# Fitting a helical minibinder to the loops and strands of IFT25

The site on intraflagellar transport protein 25 homolog (IFT25) posed a mixed chemical problem. Its aromatic side chains offered surface to bury, but they lay among loops rich in hydroxyl groups, charges and backbone atoms. A binder covering such polar groups has to make up for the hydrogen bonds they lose with water.

Target sequence: MRKVDLCSSTEGTEVILATSSDEKHPPENIIDGNPETFWTTTGMFPQEFIICFHKHVKIEKLVIQSYLVRTLRIEKTTSKEPLDFEQWVEKDLVHTEGQLQNEEIMARDGYATFLRFIIVSAFDHFASVHSISAEGLTVSSLP

The 72-residue starting binder: QERLRRVFRDFRDVLETMARDNGVRLESFEDYERYVRENPSFLRFYLQFAGIIPPDESEEEVVRAFLEFLRQ

Modelled complex:
Amino acid sequence: MRKVDLCSSTEGTEVILATSSDEKHPPENIIDGNPETFWTTTGMFPQEFIICFHKHVKIEKLVIQSYLVRTLRIEKTTSKEPLDFEQWVEKDLVHTEGQLQNEEIMARDGYATFLRFIIVSAFDHFASVHSISAEGLTVSSLP
Amino acid sequence: QERLRRVFRDFRDVLETMARDNGVRLESFEDYERYVRENPSFLRFYLQFAGIIPPDESEEEVVRAFLEFLRQ
């Protein structure tokens, strides 16, 4: 079996919800594969977005590029609907002025159909997400 | 110049969205000035990741440039 970027355009993955958005920097930019694009928050924290894989996946590694995110919580569900999310990862990120945050998260029990990303807090009045990639596999059944 | 003005117009639209989402009214030039000066890093971020300014550009200088743009 070959591992793929589950967020690649050929995998059918989409961002189905974001709690705030700027029209010029929509949440689809999170997974468009373009390092020059981003989604930015426009409202009060917490802010969140949901990624739908439209299939069962096993995630082995997440790579996240962001800016000004302080506390990031990631929840997941194996439900057929974006419901019954369970906390999976919570991490405090480091901010360096002028530099994107780059986080690699090695997944444990990364079975999912949806991921919910919650920016709990930020280093400023806004935060941005420039890319997310998810290395893993499509699976035919859940354990 | 032309590229900077386009980026400033886009930023104004984003600023208005951010203000609305936070319950802030932007009706006068003074309202825009106050809001931008309360959020100077947002403008700087926007210009930096649009490739207009380097990471070390002064926040005050970019704010002044934007406010001058608004007066036009």
């Amino acid at each position: 079996m070959r591992k793929v970027d589950l967020c690649s355009s050929t995998e059918g993955t989409e961002v189905i919800l974001a709690t705030s958005s700027d029209e010029k920097h929509p949440p689809e930019n999170i997974i468009d594969g373009n390092p020059e694009t981003f989604w930015t928050t426009t409202g009060m924290f917490p802010q969140e977005f949901i990624i739908c894989f439209h299939k069962h996946v096993k995630i082995e590694k997440l790579v996240i590029q962001s800016y000004l995110v302080r506390t990031l919580r990631i929840e997941k569900t194996t439900s057929k609907e974006p419901l019954d999310f369970e906390q999976w990862v919570e991490k405090d990120l480091v901010h360096t002025e002028g530099q994107l945050q780059n986080e690699e998260i090695m997944a444990r029990d990364g079975y999912a159909t949806f991921l919910r990303f919650i920016i709990v807090s930020a280093f400023d009045h806004f935060a941005s997400v420039h890319s997310i990639s998810a290395e893993g596999l499509t699976v035919s059944s859940l354990p | 110049q032309e590229r900077l003005r386009r980026v400033f117009r886009d930023f104004r639209d984003v600023l208005e969205t951010m203000a609305r989402d936070n319950g802030v009214r932007l009706e006068s030039f003074e309202d825009y000035e106050r809001y931008v000066r309360e959020n100077p890093s947002f403008l700087r971020f926007y210009l930096q990741f649009a490739g207009i300014i380097p990471p070390d550009e002064s926040e005050e200088e970019v704010v002044r440039a934007f406010l001058e743009f608004l007066r036009q």

All structures and changes in binding came from computation, with none measured. Each variant was built on the template, meaning the best design so far, and compared with it. Replacements were always in the binder.

## D21S

Asp21, in helix 1, lay against target Thr42 and hydrogen-bonded to it. Serine was predicted to weaken binding. The variant could not be placed reliably on the target, but the shorter side chain may have fallen short of the threonine.

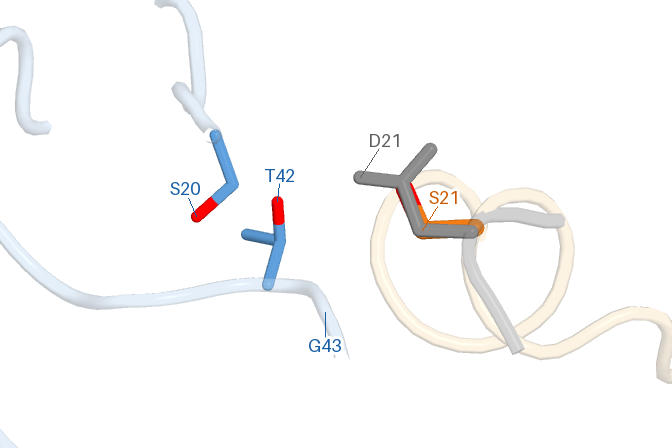
D21S near target Ser20, Thr42 and Gly43, with the old side chain gray, the new one orange and target residues blue. Throughout, dashed lines are the polar contacts of just the one model drawn; some don't hold up in repeat predictions, and the text doesn't count them.

## M18R

Met18, also in helix 1, rested on target Thr42 and Phe126. Arginine there was predicted to weaken binding. No dependable complex emerged, perhaps because a charge was costly where a nonpolar chain had fitted.

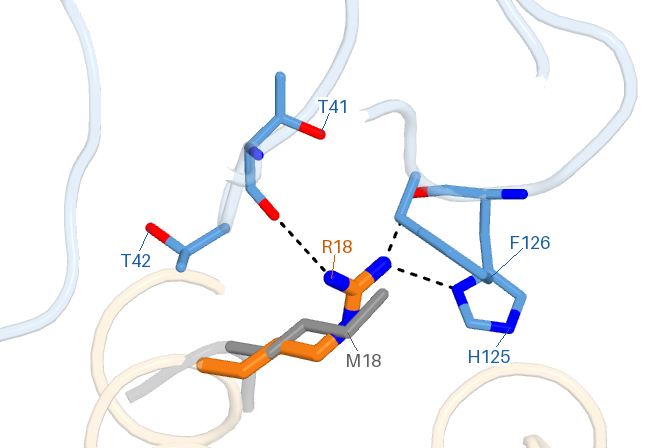
M18R with target Thr41, Thr42, His125 and Phe126.

## V14G/D21T/F42Y

Binder Val14 touched target Asp22, Asp21 bonded to target Thr42, and Phe42 in helix 3 met target Phe126. Together, the replacements were predicted to weaken binding greatly, leaving the new contacts uncertain. Glycine could have loosened the helix, though the lost carboxylate or added ring hydroxyl could equally have mattered.

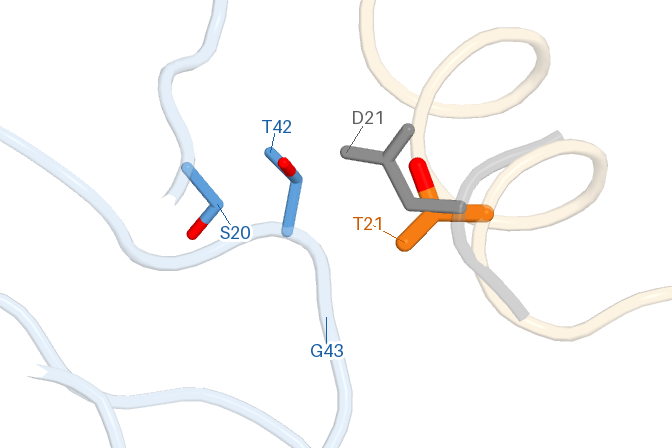
D21T beside target Ser20, Thr42 and Gly43.

## D13I/V14A/F45T

Asp13 formed a salt bridge with target Lys24, and Val14 touched target Asp22. Phe45, in helix 3, nestled among target Phe38, Tyr67, Phe126, Ser128 and His130. Predicted binding weakened sharply, and no clear docking remained. Threonine probably could not fill the ring's space, although its effect was not isolated.

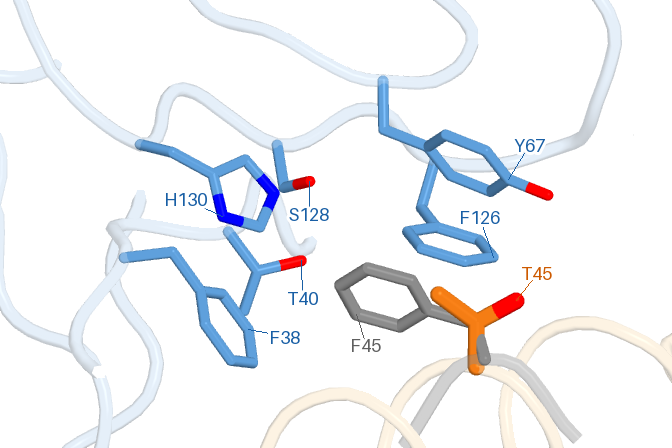
F45T among target Phe38, Tyr67, Phe126 and His130.

## Y46P

Tyr46 leaned on target His25 from helix 3. Proline was predicted to weaken binding severely. There was no trustworthy pose to inspect, but proline lacks the amide hydrogen that a helix uses, so it likely distorted this segment as well as removing the ring.

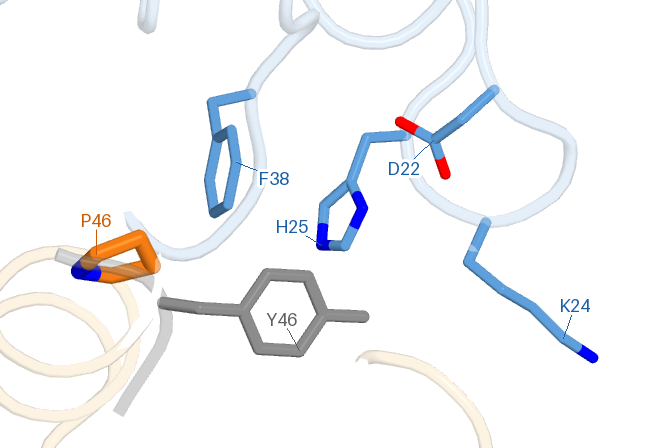
Y46P with target Asp22, Lys24, His25 and Phe38.

## D10N/R44A/F49Y

Binder Asp10 and Arg44 made salt bridges with target Lys24 and Glu97, respectively, while Phe49 contacted target Tyr67, Leu100 and His130. A large weakening of binding was predicted, with no settled placement. Lost charge pairing and a hydroxyl added to a packed ring were both plausible causes.

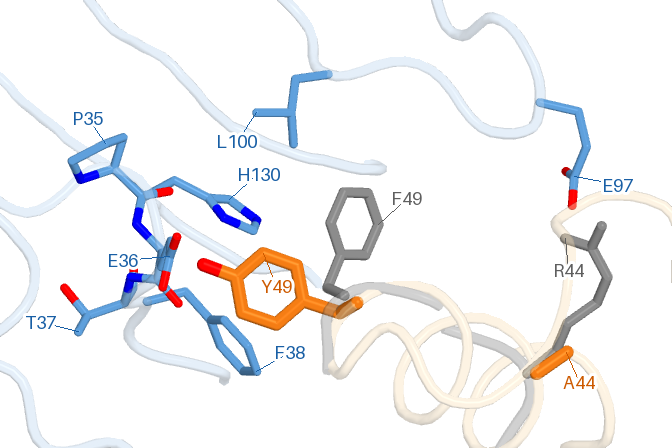
F49Y and R44A laid onto the template's pose, near target Phe38, Glu97, Leu100 and His130.

## D13A/F45L/Y46M

Asp13 paired with target Lys24, Phe45 occupied the target's aromatic patch, and Tyr46 met target His25. This combination was predicted to weaken binding markedly. Its contacts were unresolved. Leucine and methionine kept helix 3 hydrophobic but may have been poor substitutes for flat rings.

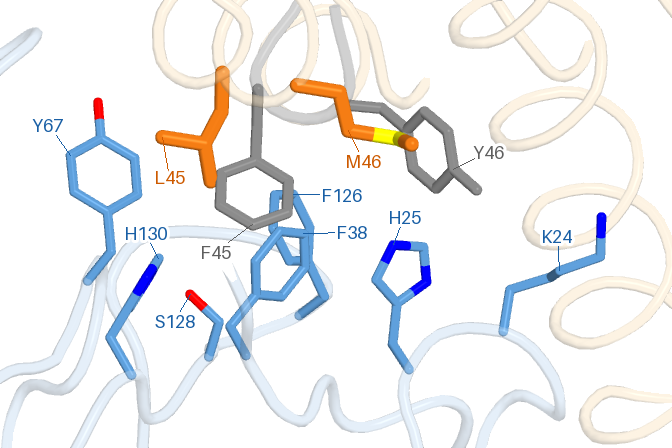
F45L and Y46M with target His25, Phe38, Tyr67 and Phe126.

## F45H/Y46L/F49D

The rings of binder Phe45, Tyr46 and Phe49 covered a target surface that included His25, Tyr67 and Leu100. Replacing them was predicted to weaken binding, and no reliable arrangement was found. Burying aspartate beside target Leu100 would likely have been costly, but the other replacements may have contributed.

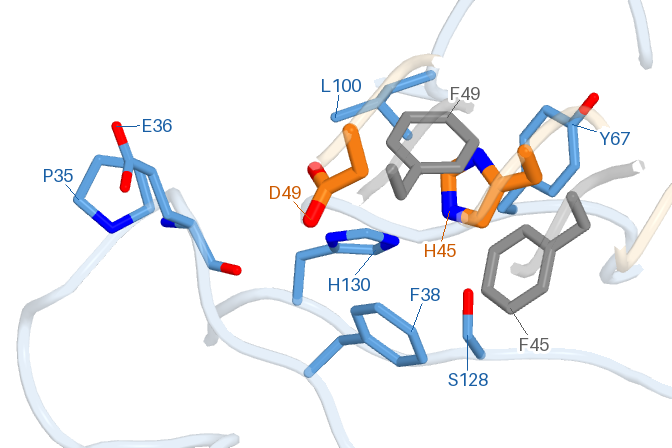
F45H and F49D with target Phe38, Tyr67, Leu100 and His130.

## F45L/Q48R/F49Y

Gln48 hydrogen-bonded to the backbone of target Gly98, while Phe45 and Phe49 both touched target Tyr67 and His130. The variant was predicted to weaken binding greatly. With its placement uncertain, disturbed ring packing could not be distinguished from a lost backbone bond.

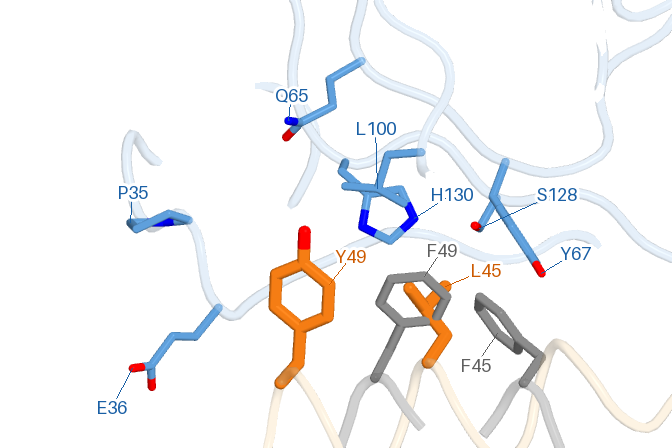
F49Y and F45L near target Tyr67, Leu100, Ser128 and His130.

## E38S/F42V/P55V

Glu38 in helix 2 grazed target His125, and Pro55 in a loop grazed target Gly98. Phe42 sat against target Phe126. These replacements were predicted to weaken binding. Ser38 and Val42 kept the same partners, Val55 had no lasting contact, and binder Gln48 lost its backbone bond to target Gly98. That loss, or the smaller surface of Val42, may have been responsible.

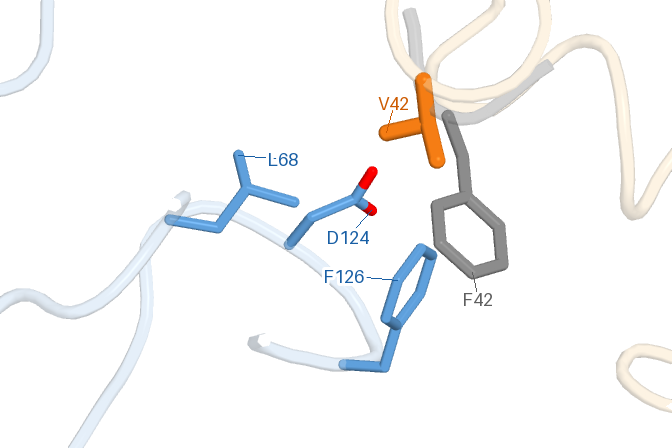
F42V with target Leu68, Asp124 and Phe126, the old binder laid onto the new pose.

## D21A

This replacement trimmed Asp21, the hydrogen-bond partner of target Thr42, to a methyl group. It was predicted to weaken binding substantially. No convincing complex formed in the model, and since alanine suits helices, the missing carboxylate was the likelier cause.

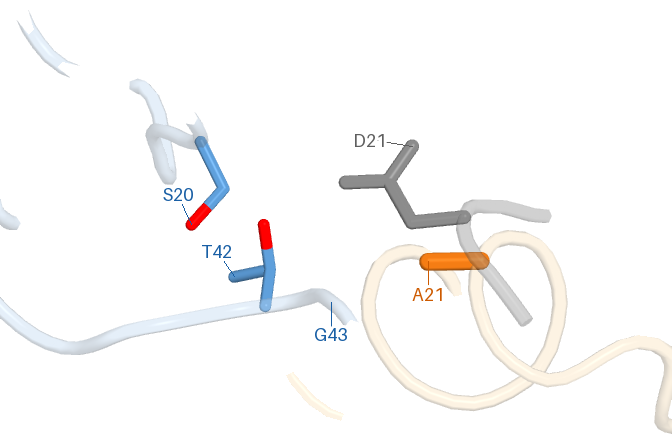
D21A beside target Ser20, Thr42 and Gly43.

## P55I

Pro55 only brushed target Gly98 from its loop. Isoleucine was predicted to strengthen binding, and this variant became the template. Ile55 had no steady partner itself, but binder Phe49 and Ala50 gained contact with target Phe38, while Arg44 lost its salt bridge to target Glu97. The altered loop may have let helix 3 settle differently. Valine here had belonged to a weaker combination, so removing proline was no guarantee.

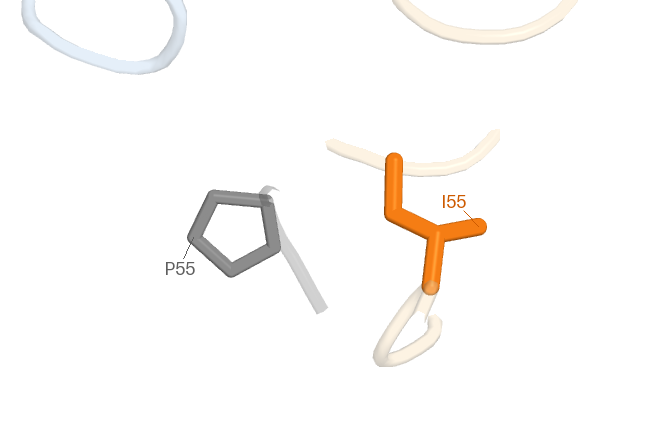
P55I, the old binder laid onto the new pose, with no target residue close enough to draw.

## T17S/D21S/A50M

Binder Thr17 and Asp21 both met target Thr42, and Ala50 now touched target Phe38. Predicted binding weakened steeply, and the pose was uncertain. D21S had already been unfavorable alone, and methionine may have added crowding.

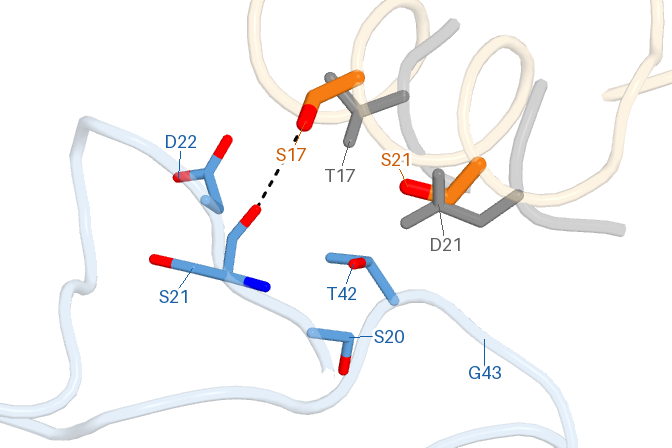
D21S and T17S with target Ser21, Asp22 and Thr42.

## T17S/M18R/A50M

Thr17 touched target Thr42, Met18 spanned target Thr42 and Phe126, and Ala50 met target Phe38. The set was predicted to weaken binding greatly. Ser17 shifted to target Asp22, Arg18 retained only target Thr42, and Met50 found no stable partner. Binder Arg44 regained its salt bridge and Ile55 reached target Gly98, but Gln48 lost its backbone bond. Reduced packing on the target's rings probably outweighed the gains.

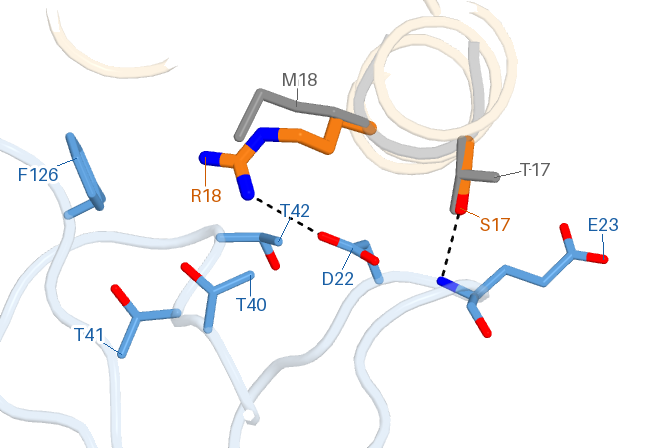
M18R and T17S with target Asp22, Thr42 and Phe126, the old binder laid onto the new pose.

## E16R/T17S/N22Q

In helix 1, Glu16 had no persistent contact, Thr17 rested on target Thr42, and Asn22 bonded to that residue's backbone. The replacements were predicted to strengthen binding and joined P55I in the template.

Arg16 still lacked a steady partner. Ser17 touched target Thr42 and hydrogen-bonded to target Asp22. Gln22 bonded to the backbones of target Thr42 and His125 and lay along target Thr42, Gly43 and Met44. Elsewhere, binder Arg20 bonded to the backbone of target Ser21, and binder Tyr35 and Phe42 engaged target His125, while Phe49 left target Phe38. Glutamine's extra reach plausibly helped, but no replacement was isolated, and T17S had also appeared in unfavorable combinations.

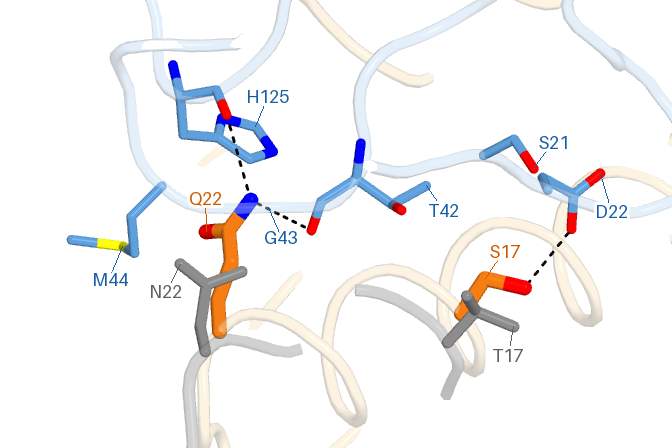
N22Q and T17S with target Asp22, Thr42, Gly43, Met44 and His125.

## D21S/P40A/A50M

Asp21 held target Thr42, Pro40 at the start of helix 3 had no regular partner, and Ala50 touched target Phe38. The prediction was a large weakening of binding, without a well-defined complex. Losing the aspartate's hydrogen bond was one likely contributor.

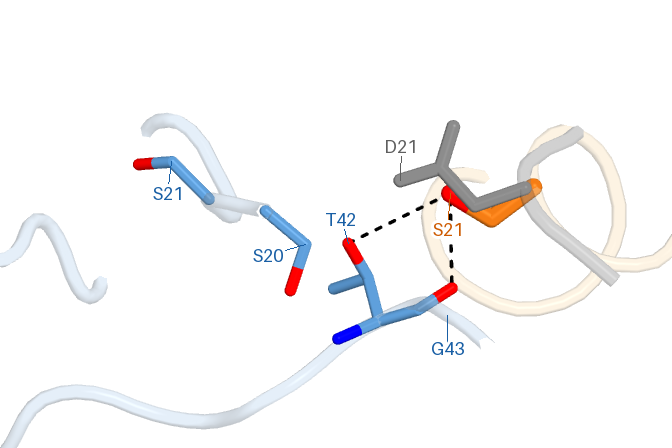
D21S near target Ser20, Ser21, Thr42 and Gly43.

## D21S on the updated template

Asp21 still bonded to target Thr42, now with Ser17 and Gln22 as its binder neighbors. Serine alone was predicted to weaken binding greatly. Its contacts could not be assigned, but the added hydrogen bonds nearby apparently did not make the aspartate dispensable.

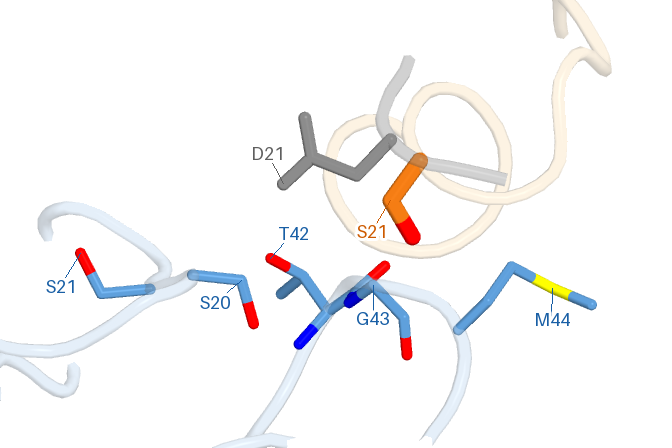
D21S laid onto the template's pose, near target Thr42, Gly43 and Met44.

## D13E/M18R/D21S

Asp13 paired with target Lys24, Met18 touched target Thr42 and Phe126, and Asp21 bonded to target Thr42. This variant was predicted to weaken binding sharply and gave no credible pose. Glutamate preserved the charge, so suspicion fell on M18R and D21S, each unfavorable alone.

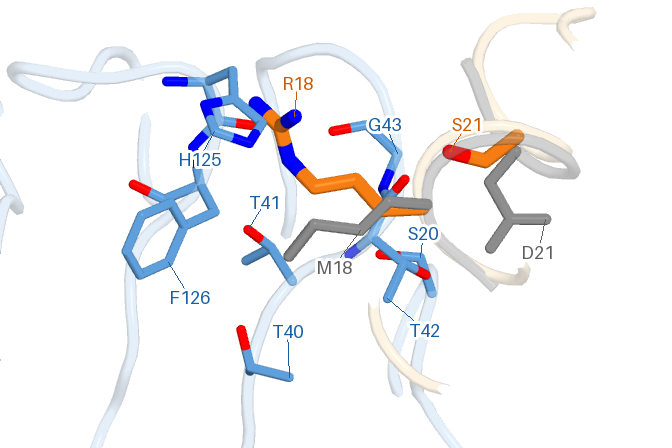
M18R and D21S laid onto the template's pose, with target Thr42, His125 and Phe126.

## What the predictions favored

The best design carried E16R/T17S/N22Q/P55I and was predicted to bind far more strongly than the start, with a confidently modelled interface.

Its sequence: QERLRRVFRDFRDVLRSMARDQGVRLESFEDYERYVRENPSFLRFYLQFAGIIPIDESEEEVVRAFLEFLRQ

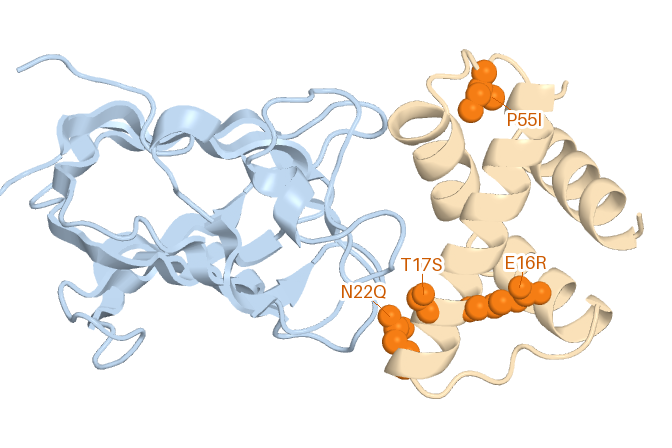
The whole final complex, with the target pale blue, the binder pale orange and side chains that differ from the start as orange spheres.

On helix 1, the predictions favored Asp21 against target Thr42 and nonpolar Met18 against target Thr42 and Phe126, both supported by single replacements. Ser17 and the longer amide of Gln22 added hydrogen bonds to the target's loops, though their support came from a combination. Acidic residues at binder positions 10 and 13 paired with target Lys24.

On helix 3, they favored aromatic rings at positions 42, 45, 46 and 49, facing the target's aromatic residues and histidines, with a small alanine at 50. Most of that evidence came from grouped replacements. Isoleucine at loop position 55 seemed to help indirectly, while the salt bridge from binder Arg44 appeared expendable.

The changes to avoid, by these predictions, were small neutral residues at binder position 21, arginine at 18, proline at 46 and, less certainly, methionine at 50 or the loss of the helix 3 rings.